Researcher: The target is a putative alpha-ribazole-5'-phosphate phosphatase from Shewanella.

Target sequence: MPSRDIIFWRHGQCEDGAVLRGRSDALPSESALSAIANKARDMAVPARIISSPLQRCARLAQALRTEIQAAHPEANPPDILIEPQLTEMDFGVWDGQPIAQLWQTAPMEAWWQDPWAITPEGGEPMLAFEARVADALQGLLAQAPLNDASPLWVVTHGGVIRSLMAAILGAERAAGFYRALELDYGARVHTRWYWTDSGWQGRLLWGG

Starting minibinder: SRPLMRAIRKLIALPQISDADRAEAERLYRAAKRDGSLDAADRRELIRIAAEWSPKIFFEVLEAMFGFKPNTW

Modelled complex:
């Protein structure tokens, strides 16, 4: 059965500390970029790198390509393509605020309990966010090489990766799944996708 | 729970915490010890105190109360 592999990378720590980041274009920490990008030296060259347009992702994508080029000087470096649908959730008026402040001034406990029930003013409803991430996945799968080719690398955000993992594991609309899934900065999630009669079916490749 | 009790003790021990907030943290400690958890109003008060006086303890309080780390999304 033909399959396509996608490795998702969560961006690294940012310079602005413990703030809620949606569309705010926070700069990544240079030390985080280096530490995460060094991981690419031990990996095969990906077919392509797809990135969120936000600098914390786009800068990591460039750092990853630099490390791949250094480790594989005779190979063609992968192209980097920007995919706006992989942008983090738009948090509207919560965006860019310190998390400690939001837990005093906004309904953060209620939001984590049921993010589908509360949308911050000017922000993106959870259902709309999930829908655009699902649409982006279809585009990524169209670009991913079949079976024996190097995987596609996707550099994106914690919310995006959580949404995709929920879809793979059948945990849609399960707030407890979103709370339980701990994705560190620089985390990698390896997925494999099969075309079936009911469409693309994803698998999480755990452990290596 | 032990992580929650430990986080509240750290707040009580802060040298700069106000007398009013220390007294409230001590009340919250006794409530958590008695009940094993805090009700919604007491959770809000603990969050307020932790956020006011220590960002480090604030995240410890959240993890202890809710069982997860509130990562940036």
């Amino acid at each position: 059965m033909p399959s396509r592999d996608i490795i998702f990378w969560r961006h690294g720590q940012c310079e602005d500390g413990a703030v809620l980041r949606g569309r705010s274009d926070a700069l990544p920490s240079e030390s985080a970029l280096s530490a995460i990008a060094n991981k690419a030296r031990d990996m095969a060259v990906p077919a392509r790198i797809i990135s969120s347009p936000l600098q914390r992702c786009a800068r990591l994508a460039q750092a990853l390509r630099t490390e791949i080029q250094a480790a594989h000087p005779e190979a063609n470096p992968p192209d980097i393509l920007i995919e706006p649908q992989l942008t983090e959730m738009d948090f509207g008026v919560w965006d860019g605020q310190p998390i400690a402040q939001l837990w005093q001034t906004a309904p953060m406990e209620a939001w984590w309990q049921d993010p589908w029930a509360i949308t911050p003013e000017g922000g993106e409803p959870m259902l709309a966010f999930e829908a655009r991430v699902a649409d982006a996945l279809q585009g990524l799968l169209a670009q991913a090489p079949l079976n024996d080719a190097s995987p596609l690398w996707v550099v994106t955000h914690g919310g995006v990766i959580r949404s995709l993992m929920a879809a793979i594991l059948g945990a849609e609309r399960a707030a407890g799944f979103y709370r339980a899934l701990e994705l560190d900065y620089g985390a990698r999630v390896h997925t494999r996708w099969y075309w079936t009669d009911s469409g693309w079916q994803g698998r999480l490749l755990w452990g290596g | 729970s032990r992580p929650l009790m430990r986080a509240i003790r750290k707040l009580i021990a802060l040298p700069q915490i106000s007398d009013a907030d220390r007294a409230e943290a001590e009340r919250l400690y006794r409530a958590a010890k008695r009940d094993g958890s805090l009700d919604a109003a007491d959770r809000r008060e603990l969050i307020r105190i932790a956020a006011e006086w220590s960002p480090k303890i604030f995240f410890e309080v959240l993890e202890a109360m809710f069982g997860f780390k509130p990562n940036t999304w």

Modeller: All structures and outcomes here are computed rather than measured, with each effect drawn from comparing predicted interfaces.

Researcher: Binder F59, in helix 4, rests against the target's A18 and I99. Would F59L hurt how this binder sticks?

Modeller: Yes, it's predicted to hurt. The mutant has no reliable placement on the target, so its contacts are unknown. Leucine is still hydrophobic, but may cover this patch less fully than a ring. The starting design remains our template.

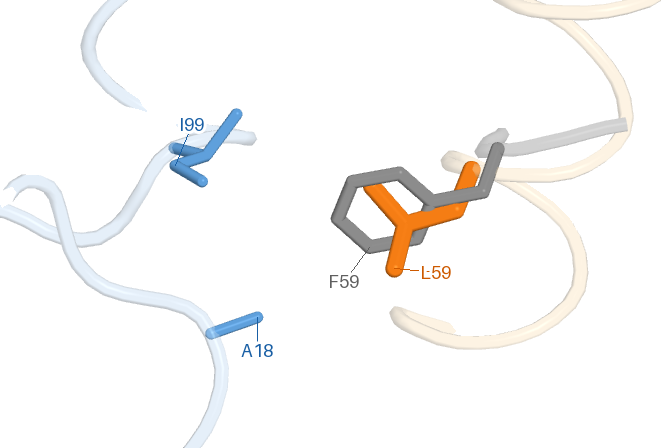
F59L beside target A18 and I99, with the old side chain gray, the new one orange and target residues blue. Throughout, dashed lines are the polar contacts of just the one model drawn; the description keeps to bonds found in a majority of the models.

Researcher: Binder R48, in helix 3, only grazes target Q104. What is the expected outcome of R48Q?

Modeller: Binding is likely impaired relative to the template. The mutant's position is uncertain, and that faint original contact hardly explains the decline. Arginine's charge or length may matter.

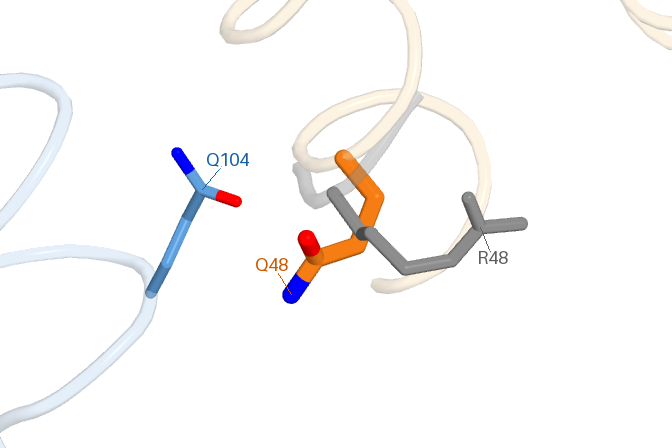
R48Q beside target Q104.

Researcher: The binder's last residue, W73, nestles among target E88, M89, F91, W111, W112, M126, G159 and Y178. It hydrogen-bonds to E88 and, backbone to backbone, to G158. With W73Y, should we expect improvement?

Modeller: No, expect a steep decline. No trustworthy bound arrangement emerges. Tyrosine's single ring probably cannot fill this largely hydrophobic pocket as tryptophan's two do, and its hydrogen-bond donor sits elsewhere.

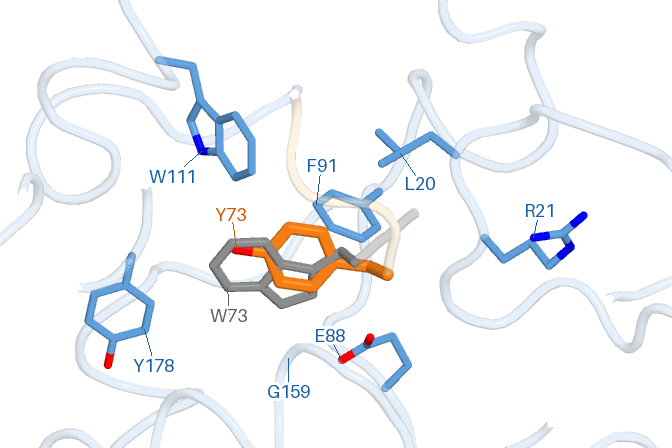
W73Y among target residues including E88, F91, W111 and Y178.

Researcher: Back at binder R48 and its glancing contact with target Q104, what is the net effect of R48L?

Modeller: A predicted net loss in binding, again without a dependable placement. Neither polar glutamine nor hydrophobic leucine replaces arginine, which suggests that its positive charge or reach is useful, though the contacts don't show how.

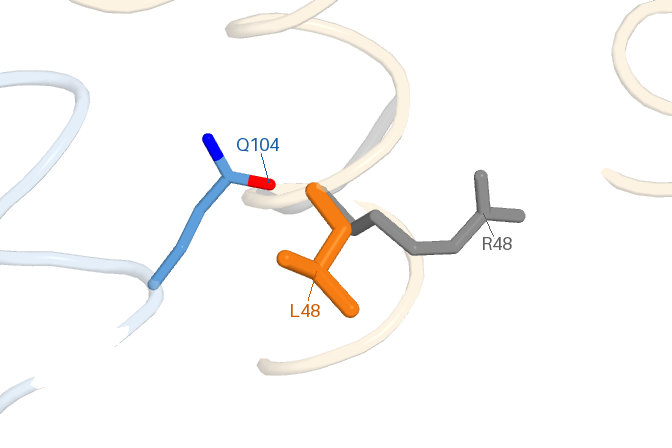
R48L near target Q104, with the mutant laid onto the earlier design's pose.

Researcher: F68, in the binder's tail loop, lies against target W112 and R179. Were the binder to carry F68Y, how would it fare?

Modeller: Likely better than the template, so this swap carries forward. Y68 packs against target I99, W103 and W112. Binder F66 gains a backbone hydrogen bond to target W112, while binder N71 gains one to target R10 and leans on Y185. In exchange, binder T72 loses its backbone bond to R10, and binder W73 loses its bond to E88 and its packing with W112. The added hydroxyl may favor a different seating of the whole tail.

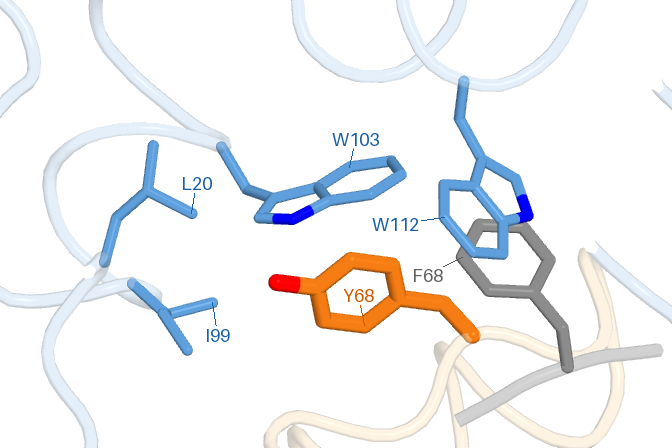
F68Y with target L20, I99, W103 and W112, the old binder laid onto the new pose.

Researcher: Returning to binder F59, against target A18 and I99, would F59I be a gain or a loss?

Modeller: A large predicted loss, and the mutant cannot be placed with confidence. Both aliphatic replacements fall short, so the flat aromatic ring probably matters. Isoleucine also branches near the backbone, which may suit the helix poorly.

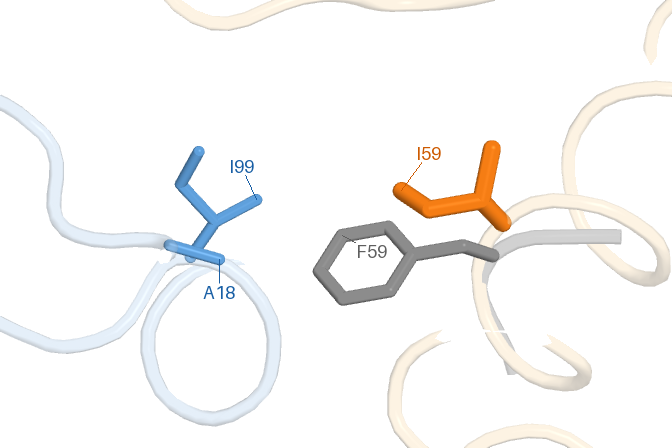
F59I beside target A18 and I99.

Researcher: In the current template, the binder's loop residue P70 just brushes target I99. Would P70E hurt binding?

Modeller: No, it's predicted to help a great deal, and this mutant becomes the template. E70 lies against target A18, and binder W73 recovers its hydrogen bond to target E88 and its packing with W112, while losing contact with F129. Removing proline's backbone constraint may let the tail settle better, though glutamate itself could also contribute.

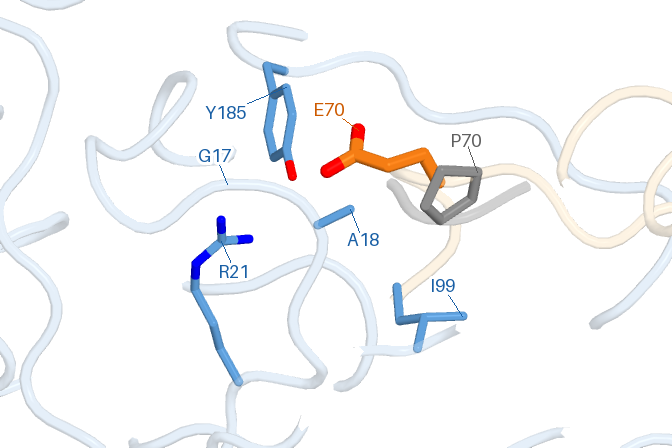
P70E with target G17, A18, R21, I99 and Y185.

Researcher: Binder Y68 sits against target I99, W103 and W112. What outcome is expected for Y68E?

Modeller: Binding is likely much impaired. E68 keeps only the W112 contact, and binder F66 loses its backbone bond to that same target residue. This hydrophobic patch probably needs a broad ring and offers little compensation for burying a charge.

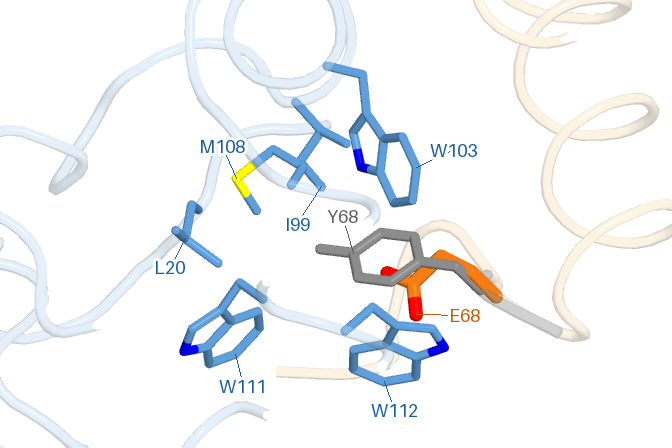
Y68E among target residues including I99, W103 and W112.

Researcher: T72, in the binder's tail, now touches target W112 and makes a backbone hydrogen bond to R162. If we introduce T72S, should the binder improve?

Modeller: Yes, improvement is expected, and the swap joins the template. S72 keeps both contacts, and binder E70 gains a hydrogen bond to target Y185. Dropping threonine's methyl group may give the loop room to adjust, although the contacts at position 72 alone don't explain the gain.

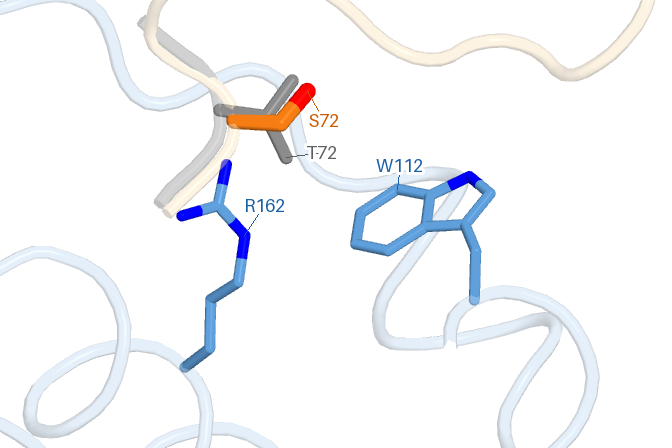
T72S beside target W112 and R162.

Researcher: Binder F66, in helix 4, presses against target W103 and E109, with a backbone bond to W112. What is the net effect of F66L?

Modeller: A net loss in predicted binding. L66 retains all those contacts, so they offer no clear explanation. Perhaps the smaller side chain covers the target's W103 less well than an aromatic ring does.

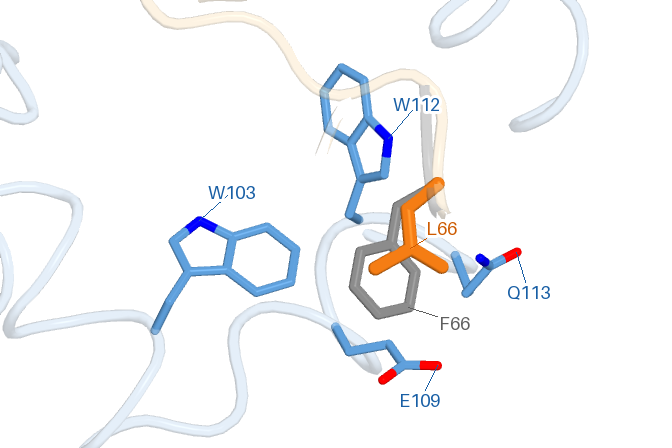
F66L with target W103, E109, W112 and Q113.

Researcher: The binder's loop residue G67 lightly skims target W112 and R179. How would a binder carrying G67W fare?

Modeller: Likely far worse than the template. Despite its bulk, W67 still only skims those residues, and the bond from binder E70 to target Y185 disappears. Glycine permits backbone angles that other residues resist, which may be needed where the helix gives way to the tail.

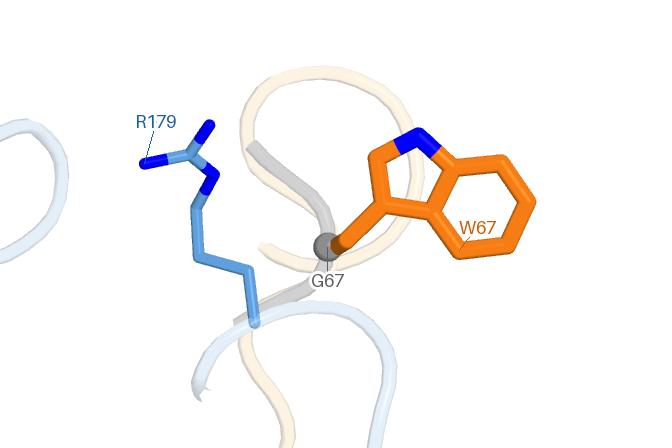
G67W beside target R179.

Researcher: Binder R43, in helix 3, forms a salt bridge with target E109. Would R43Y be a gain or a loss for binding?

Modeller: A large loss is predicted. Y43 touches E109 and hydrogen-bonds to it, but the salt bridge is gone, and binder I47 no longer packs against target W103. A neutral hydrogen bond seems a poor substitute for the charge pair, and the ring may also disturb neighboring packing.

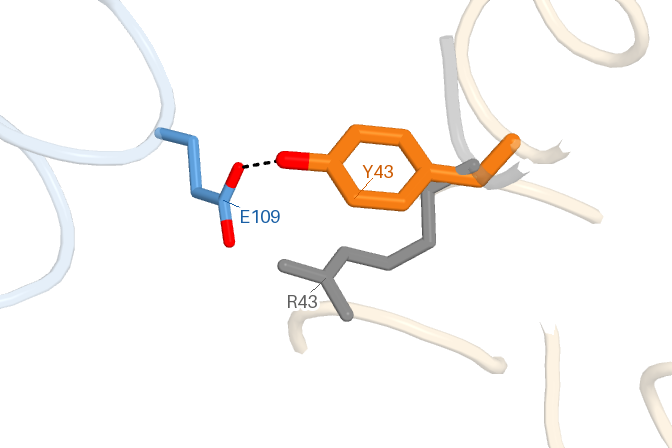
R43Y beside target E109.

Researcher: Binder I47, also in helix 3, rests on target W103. Would I47N hurt how the binder sticks?

Modeller: Yes, it's predicted to hurt. N47 makes only marginal contact with target W103 and Q104. A small polar amide probably cannot replace isoleucine's hydrophobic surface against the tryptophan.

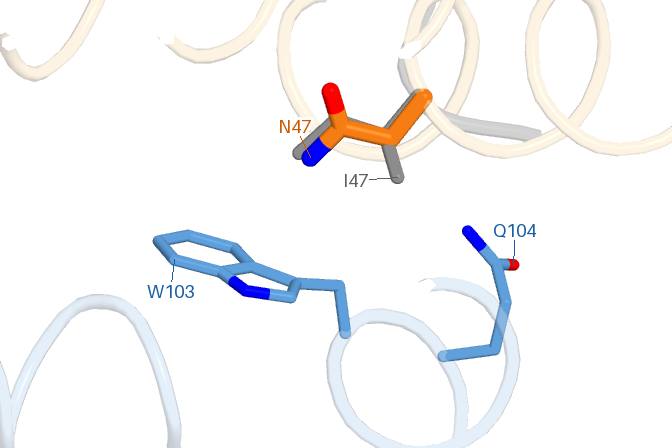
I47N beside target W103 and Q104.

Researcher: Binder F58, in helix 4, covers target I99, A100 and W103. What is the expected outcome of F58P?

Modeller: Binding is likely impaired relative to the template. P58 reaches only A100, and binder E70 loses its bond to target Y185. The missing ring is a plausible cause, but proline may also distort the helix, and this mutant cannot separate the two effects.

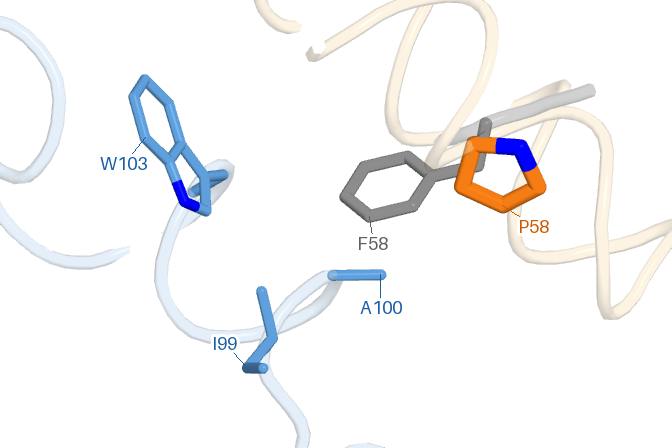
F58P with target I99, A100 and W103.

Researcher: Binder F66 has its ring against target W103 and E109 and a backbone bond to W112. With F66E, should we expect improvement?

Modeller: No, expect a large decline. E66 loses those contacts and puts a negative charge near target E109. The hydrogen bonds from binder E70 to target Y185 and from binder N71 to target D184 also go. Repulsion on top of lost packing would explain why glutamate costs more here than leucine.

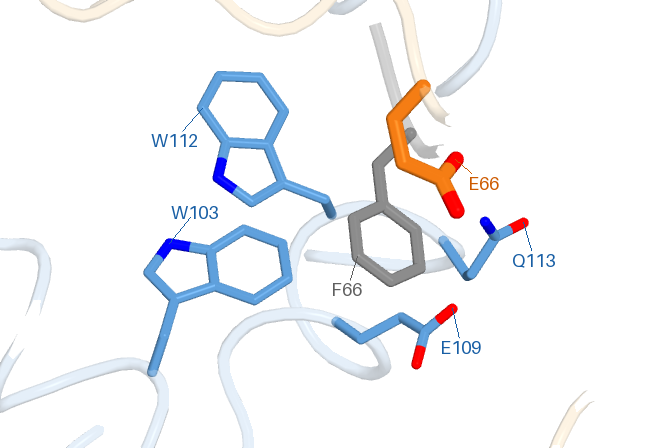
F66E with target W103, E109, W112 and Q113.

Researcher: Which design ranks best overall?

Modeller: The template carrying F68Y+P70E+T72S. It is predicted to bind far better than the start, and its interface is modelled with confidence.

Final sequence: SRPLMRAIRKLIALPQISDADRAEAERLYRAAKRDGSLDAADRRELIRIAAEWSPKIFFEVLEAMFGYKENSW

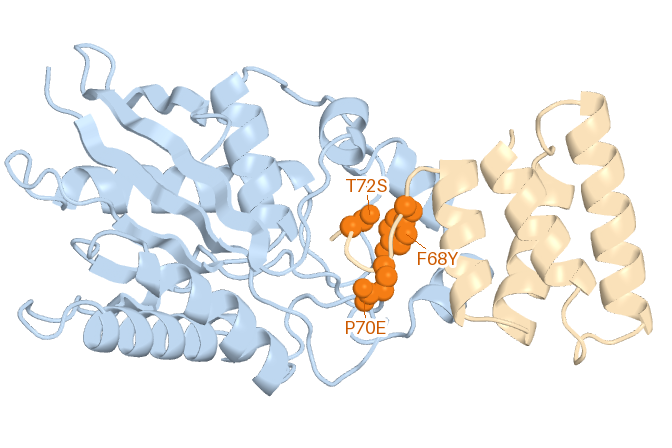
The final complex, with the target pale blue, the binder pale orange and the side chains changed by F68Y+P70E+T72S as orange spheres.

Researcher: What does this target want from a binder?

Modeller: The predictions favor a tryptophan at binder position 73, filling the pocket lined by target M89, F91, W111, M126 and Y178 and bonding to E88. They also favor hydrophobic cover over the target's A18, I99, W103 and W112, supplied by binder I47 and the rings of F58, F59, F66 and Y68. Arginine is preferred at binder position 43, opposite target E109, and for less clear reasons at 48.

In the binder's tail, they favor glycine at 67, glutamate over proline at 70 and serine over threonine at 72, probably because these let the loop seat W73 and bond to target R10, R162, D184 and Y185. They argue against shrinking the aromatic side chains, adding bulk at 67, making 47 polar, or placing glutamate at 66 or 68, where it meets a like charge or a hydrophobic surface.